Mutating a minibinder against a BFN domain-containing protein

The target was a BFN domain-containing protein from Bacillota.

Target sequence: MIEMYVLNVAFFQEGGGFAVLLCDKNNKMVLPIFIGPLEAQSIALALEKQQLPRPITHDLMVNIFQKFGISIQKVVITDIKDGTYYAELYLKDYNNVISVIDSRPSDAIALALRTNSPIYMAPKLIEFTYKYEELIPQ

Starting binder sequence: NEEEIREEIKKLVYEVADELGADIYSEEFLYFVTFVAVNDFLRNGYDKLDEKTREKTKEFIRDALEAGKKYKYQ

The predicted pose of the binder on its target:
Amino acid sequence: MIEMYVLNVAFFQEGGGFAVLLCDKNNKMVLPIFIGPLEAQSIALALEKQQLPRPITHDLMVNIFQKFGISIQKVVITDIKDGTYYAELYLKDYNNVISVIDSRPSDAIALALRTNSPIYMAPKLIEFTYKYEELIPQ
Amino acid sequence: NEEEIREEIKKLVYEVADELGADIYSEEFLYFVTFVAVNDFLRNGYDKLDEKTREKTKEFIRDALEAGKKYKYQ
């Protein structure tokens, strides 16, 4: 597994889509994951550590986890099938039982940012990354 | 500075949103569009809104708001 961080959320004007940009710790490669506008908004809020007057869905999920003694151990971007990325949430409950939950990358990332949980990418996804300077040219 | 650019681009976001139907966008979404527009503006190396960069920024904002309109009910 390759540890990643959320570099940014961007709008790609030519394609008309929003994406979260995952980058490796050495700033060598970037995995762009295209997501919906509301999902992108949720991730951007977490990146800027902005709190809204009312909890949005991801805030509510964190509150539920905390209430029931559930912690996020890690998030893994595991696969791509037919252009769709897949993720797994590794949750530990109050009995220290680990459960692996299928998730959209957008949701998993939004939750990881709110809980300061590590994000990983499966090595098989390296071929779908771009060089850092190709996306962040300066 | 970045805060001054953010405030100017925020004004443009509200201007474009008003042109598209101001009551269809939440304040939270307009803030988000401002966030991506500021990042794009700075990534392109711009340091001020002049006549040319203003028009490019408005076009970017319009495209972003239109993309969000498609997902408003999902």

All structures and binding changes described here were computed, and reflect how a predictive model rated each variant's interface rather than any measurement.

The first variant introduced Y25F and E28P into the starting binder, which served as the baseline. Binder Tyr25 sat in a loop without lasting target contact, while Glu28, in the second helix, lay against target Leu52. Predicted affinity was essentially unchanged, and the baseline stayed. Phe25 found no steady partner and Pro28 still met target Leu52, suggesting that this contact did not need an acidic side chain.

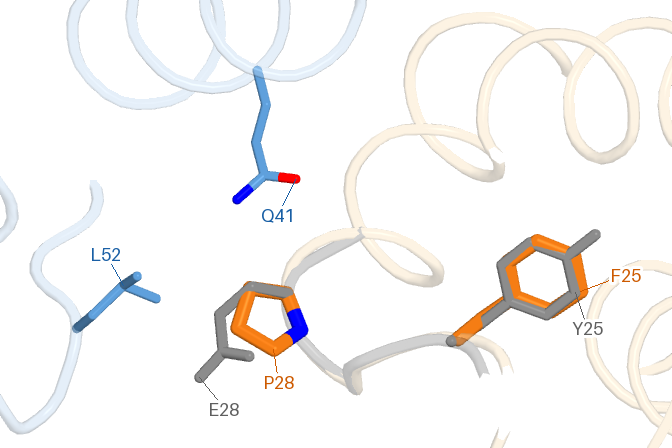
E28P and Y25F are shown with target Gln41 and Leu52, with old side chains in gray, new ones in orange and target residues in blue. Here and below, any dashes link polar atoms that lie close in one sampled model; some don't hold up in repeat predictions, and the text doesn't count them.

Next came F35Y and F60L. Binder Phe35, in the second helix, rested on target Ala44 and Glu48, and Phe60, in the third, on target Phe11 and Gln13. The pair was neutral in silico and was not kept. Tyr35 preserved the old ring's contacts, as might be expected from adding only a hydroxyl. Leu60 lost target Phe11, though binder Val36 gained contact with target Phe18, possibly compensating.

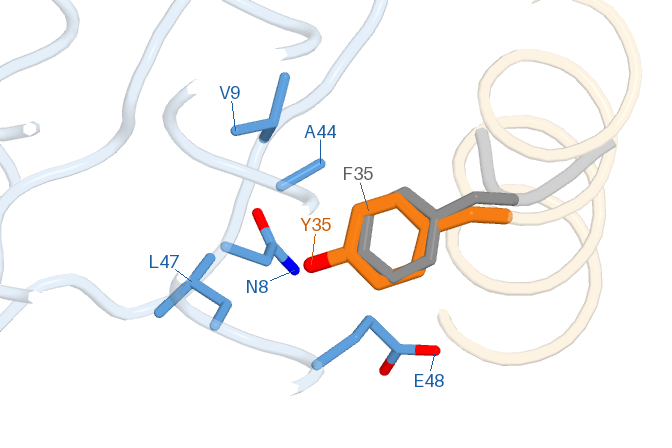
F35Y is shown with target Asn8, Val9, Ala44, Leu47 and Glu48.

E59D and F60N altered adjacent positions in the binder's third helix, where Glu59 grazed target Gln13 and Phe60 covered target Phe11 and Gln13. Predicted affinity was far lower, and both were discarded. The model could not place this binder reliably, leaving no contacts to interpret. A small polar asparagine is plausibly a poor cover for an aromatic ring, and both new residues are relatively weak helix formers.

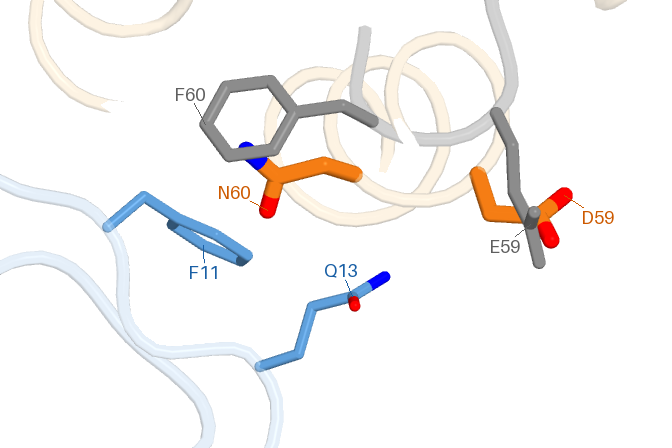
F60N and E59D are shown with target Phe11 and Gln13.

R43Y and Y71W replaced binder Arg43, which brushed target Leu135 from the second helix, and Tyr71, which lay on target Pro37 from the third. The variant performed much like the baseline in silico and was set aside. Tyr43 hydrogen-bonded to the backbone of target Leu135 and met Pro137, while Trp71 covered target Gly36 as well as Pro37. These extra contacts brought no evident net benefit.

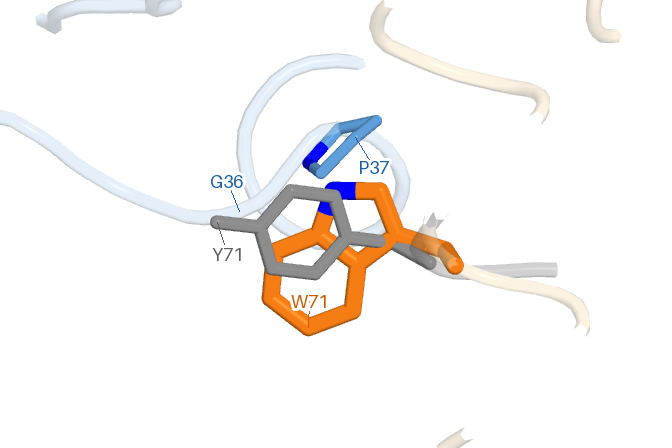
Y71W is shown with target Gly36 and Pro37.

The following variant combined F29L and A64V. Binder Phe29, in the second helix, contacted target Pro37 and Gln41, with a backbone hydrogen bond to the latter. Binder Ala64, in the third, sat against target Phe11. The combination was computed to be unfavorable and was dropped. Leu29 only skimmed target Gln41, Val64 reached target Phe18 as well as Phe11, and binder Phe32 lost target Val9. The branched valine may have disturbed nearby packing, but either mutation could have been responsible.

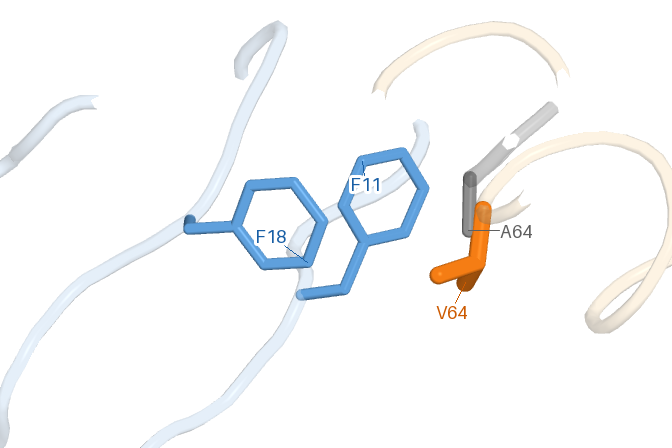
A64V is shown with target Phe11 and Phe18.

F35N and R43L both fell in the binder's second helix, where Phe35 lay on target Ala44 and Glu48 and Arg43 just reached target Leu135. This variant outperformed the baseline in silico and replaced it. Asn35 hydrogen-bonded to target Glu48, while binder Tyr31 lost its own bond to that residue and settled against target Gln50. Leu43 lightly touched target Ile136. An amide beside a carboxylate and a leucine beside an isoleucine are both reasonable matches, so either could have helped.

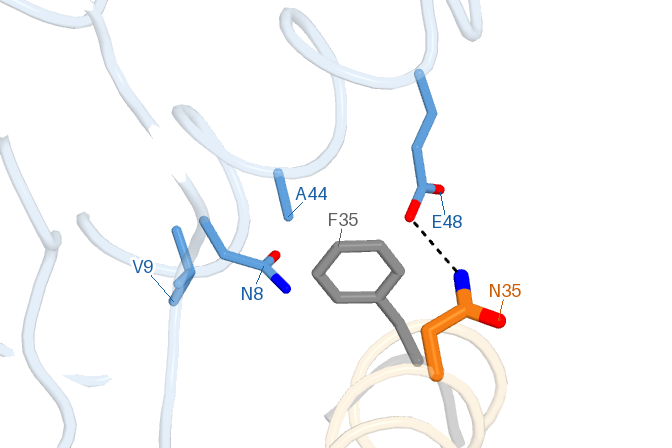
F35N is shown with target Asn8, Val9, Ala44 and Glu48.

F32L and N35Y were then tried together. From the second helix, binder Phe32 contacted target Val9, Phe18, Ala40, Gln41 and Ala44, and Asn35 held its bond to target Glu48. Predicted affinity hardly moved, so the baseline stood. Leu32 gave up target Val9 and Ala44, while Tyr35 covered both, lay against Glu48 and hydrogen-bonded to Asn8. The larger residue may have filled in for the smaller one.

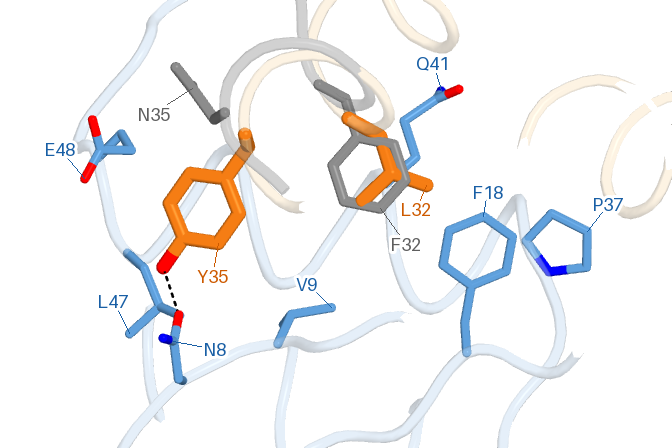
F32L and N35Y are shown with target Asn8, Val9, Phe18, Pro37, Gln41, Leu47 and Glu48.

Another variant paired F29L with D40W in the binder's second helix. Phe29 rested on target Pro37, whereas Asp40 had no consistent target contact. It underperformed badly in silico and was not retained. Leu29 left target Pro37, binder Glu28 lost a backbone hydrogen bond to target Gln41, and Trp40 found no partner. The contacts did not clearly explain so large a drop, and the bulky tryptophan may have affected the binder's own structure.

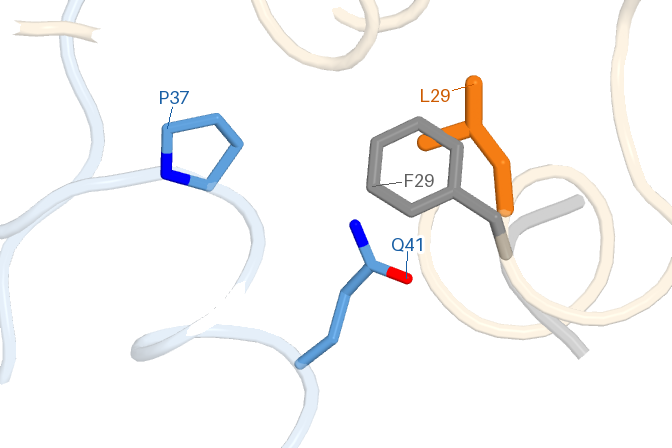
F29L is shown with target Pro37 and Gln41.

F60L and Y73F changed the binder's third helix, where Phe60 contacted target Phe11 and Gln13 and Tyr73 stayed clear of the interface. Predicted affinity was lower, and neither was carried forward. Phe73 also stayed clear, while Leu60 and binder Val36 both lost target Phe11. Poorer coverage of that ring may have mattered, although F60L had been tolerated earlier alongside F35Y.

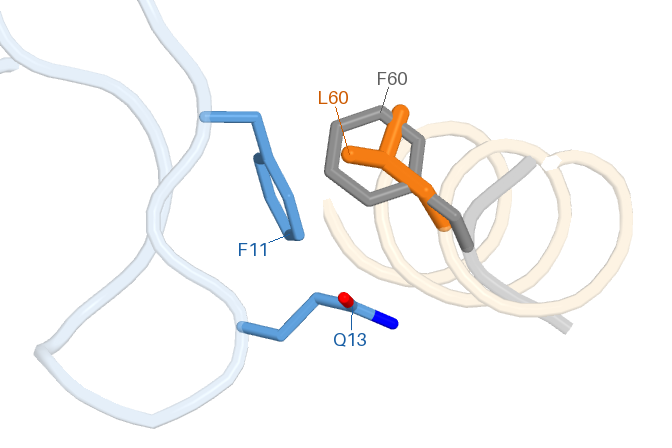
F60L is shown with target Phe11 and Gln13.

N35Y was next combined with G68I. Binder Asn35 was hydrogen-bonded to target Glu48, and Gly68, in the third helix, made only glancing contact with target Pro37. The pair was computed to be favorable and became the baseline. Tyr35 spread over target Val9, Ala44 and Glu48, Ile68 reached target Phe18, and binder Tyr31 regained its bond to target Glu48. Added nonpolar burial probably helped, and replacing glycine may have steadied the helix, but the individual contributions were not separated.

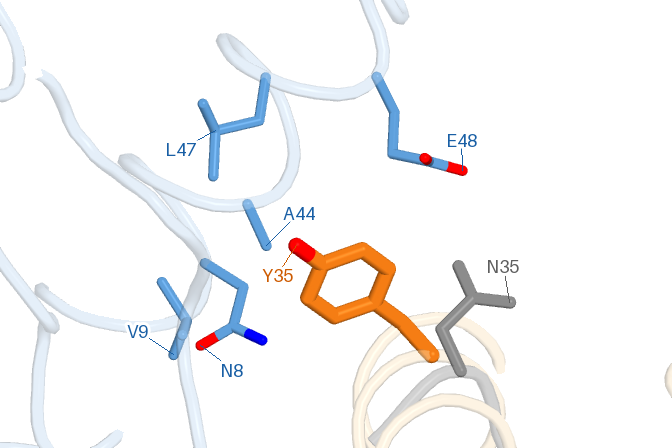
N35Y is shown with target Asn8, Val9, Ala44, Leu47 and Glu48.

E28A and D63E modified acidic residues of the binder. Glu28 touched target Leu52 and bonded through its backbone to target Gln41. Asp63, in the third helix, lay against target Phe11 and Gln13 and hydrogen-bonded to the latter. No appreciable change in affinity was predicted, and the baseline remained. Ala28 kept the old contacts, consistent with a backbone bond needing no particular side chain. The longer Glu63 stayed against the same target residues but lost its hydrogen bond.

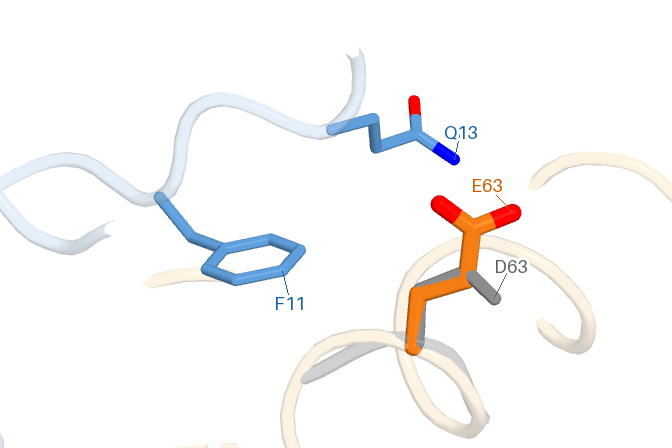
D63E is shown with target Phe11 and Gln13.

Y35I and F60P replaced binder Tyr35, which covered target Val9, Ala44 and Glu48, and binder Phe60, which met target Phe11 and Gln13. The mutations were computed to be highly unfavorable and were discarded. No trustworthy arrangement of the complex emerged. Proline lacks the backbone hydrogen needed within a helix, making Pro60 a likely culprit, though losing the ring at binder position 35 could also have contributed.

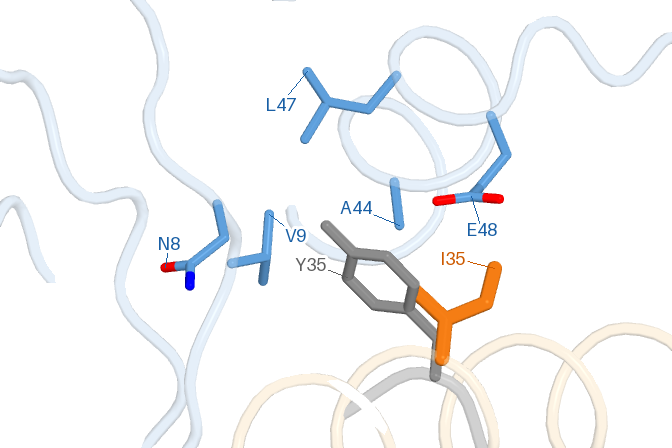
Y35I is shown with target Asn8, Val9, Ala44, Leu47 and Glu48.

E28K and Y31H lay about a turn apart in the binder's second helix. Glu28 contacted target Gln41 and Leu52, while Tyr31 hydrogen-bonded to target Glu48 and Gln50 and rested against the latter. Predicted affinity was much lower, so the baseline held. Lys28 lost target Leu52, His31 kept only the bond to target Glu48, and binder Tyr35 lost target Val9. The shorter histidine may have been unable to span the same surface, but the charge reversal could also have mattered.

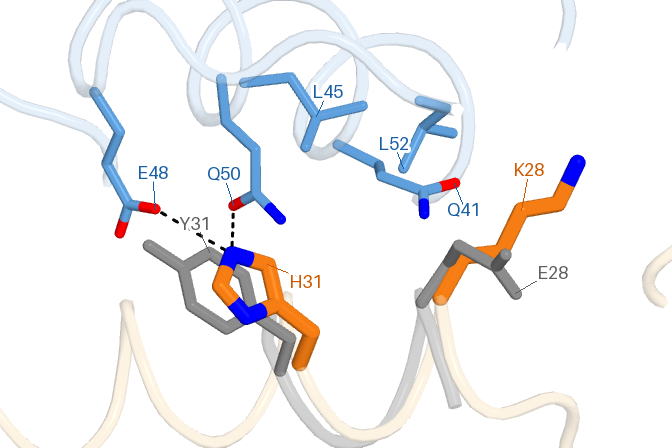
E28K and Y31H are shown with target Gln41, Leu45, Glu48, Gln50 and Leu52.

The next variant carried E28V and V36A. Binder Glu28 met target Gln41 and Leu52, and Val36, in the second helix, nestled against target Val9, Ala10, Phe11 and Phe18. It underperformed the baseline by a wide margin in silico and was dropped. Val28 lay against target Gln41, Leu45 and Leu52, but Ala36 made no sustained target contact. Trimming the valine probably left a gap over the target's hydrophobic strand surface, although V36A was never tried alone.

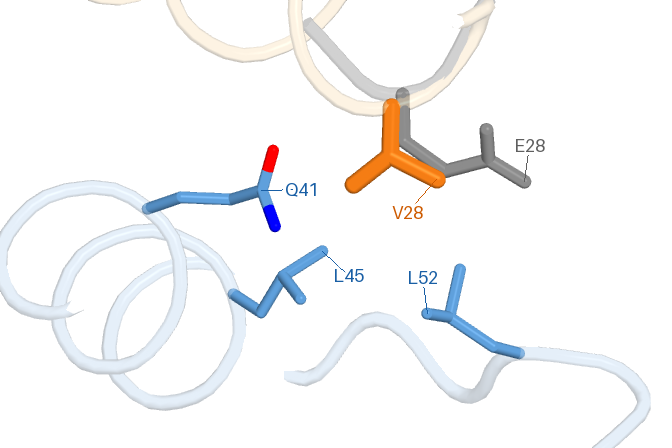
E28V is shown with target Gln41, Leu45 and Leu52.

F29H and E59N followed. In this baseline, binder Phe29 lay against target Leu38 and Gln41, and binder Glu59 scarcely reached target Gln13. The pair was computed to be roughly neutral and was not adopted. His29 merely brushed target Gln41, and Asn59 remained marginal. Phe29's packing thus seemed dispensable here, which argued against blaming the earlier F29L results simply on lost contacts.

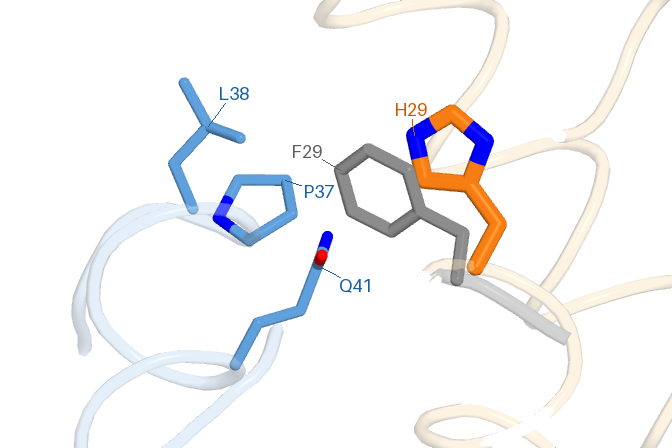
F29H is shown with target Pro37, Leu38 and Gln41.

F29Q and L43S put polar residues in place of binder Phe29, on target Leu38 and Gln41, and binder Leu43, by now resting on target Ile136 and Pro137. Predicted affinity stayed about level, and the baseline was unchanged. Gln29 only grazed target Gln41, as Ser43 did target Pro137. Neither hydrophobic side chain appeared essential in this setting.

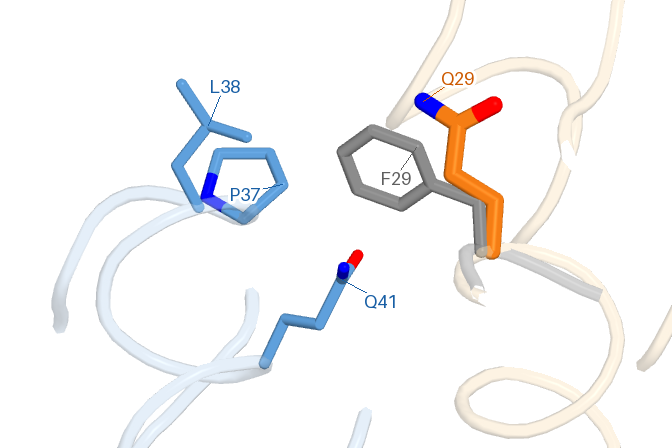
F29Q is shown with target Pro37, Leu38 and Gln41.

E28G and F32L shrank side chains in the binder's second helix. Glu28 contacted target Gln41 and Leu52, and Phe32 sat among target Val9, Phe18, Ala40, Gln41 and Ala44. Predicted affinity was far higher, and this variant became the baseline. Gly28 made only faint contact, while Leu32 fitted against target Phe18, Pro37, Ala40 and Gln41. Binder Tyr31 gained target Ala44 and Leu45, and the backbone bond to target Gln41 passed to binder Phe29. The smaller residues may have let the helix seat better. Since F32L had been neutral alongside N35Y, the gain could not be assigned to it alone.

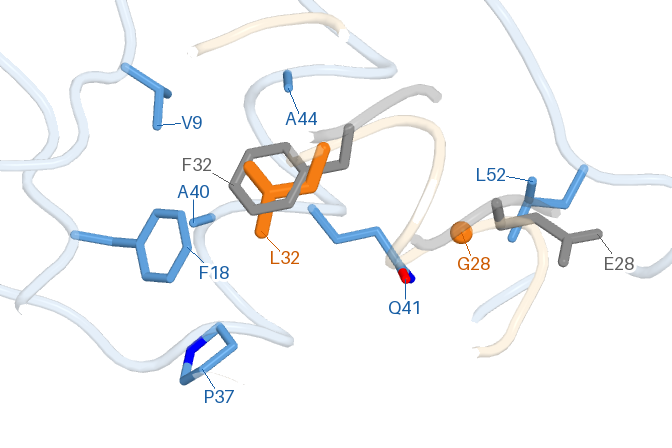
F32L and E28G are shown with target Val9, Phe18, Pro37, Ala40, Gln41, Ala44 and Leu52.

G28L and F60L replaced binder Gly28, loosely adjoining target Gln41 and Leu52, and binder Phe60, on target Phe11 and Gln13. The variant was comparable to the baseline in silico and was not kept. Leu28 lay against target Gln41, Leu45 and Leu52 and took over the backbone bond, while Leu60 again lost target Phe11. These changes may have offset each other, but glycine was apparently not obligatory at binder position 28.

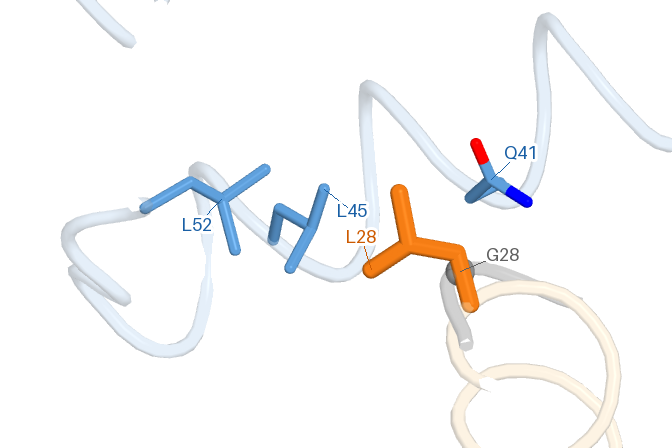
G28L is shown with target Gln41, Leu45 and Leu52.

The best design overall carried E28G, F32L, F35Y, R43L and G68I. It far outperformed the starting binder in silico, and its interface was predicted with confidence.

Final binder sequence: NEEEIREEIKKLVYEVADELGADIYSEGFLYLVTYVAVNDFLLNGYDKLDEKTREKTKEFIRDALEAIKKYKYQ

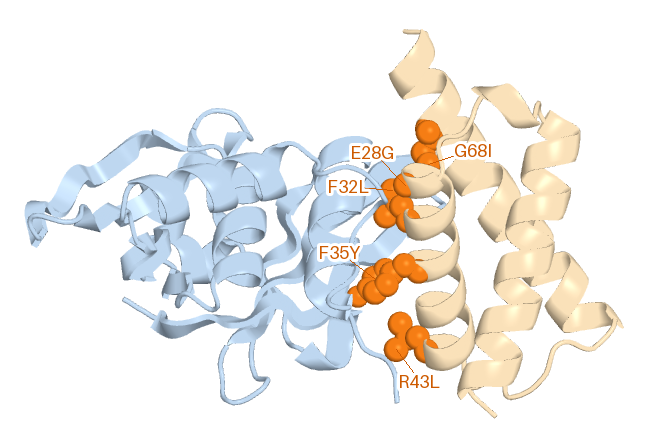
The final complex is shown with the target in pale blue, the binder in pale orange and side chains that differ from the start as orange spheres.

Taken together, the predictions favored nonpolar coverage of the target's Val9, Phe11, Phe18 and Pro37. On the binder, that meant valine at 36, leucine at 32, isoleucine at 68 and preferably phenylalanine at 60, supported by Ala64, Ala67 and Tyr71. Along the target's helix, they favored binder Tyr31 and Tyr35, whose rings covered the surface around target Ala44, with Tyr31 hydrogen-bonding to target Glu48. Binder Arg6 added a salt bridge to that glutamate, and binder Asp63 a hydrogen bond to target Gln13. Binder position 28 did well as glycine alongside Leu32, while positions 29 and 43 tolerated some polar replacements.

The predictions disfavored binders with proline or asparagine at 60, alanine at 36, leucine at 29, or histidine at 31 together with lysine at 28. Because mutations always came in pairs, these cautions apply most firmly to the combinations tried. Overall, the model seemed to favor side chains sized to fit together across the target's hydrophobic patch, with no consistent reward for extra contacts at its edges.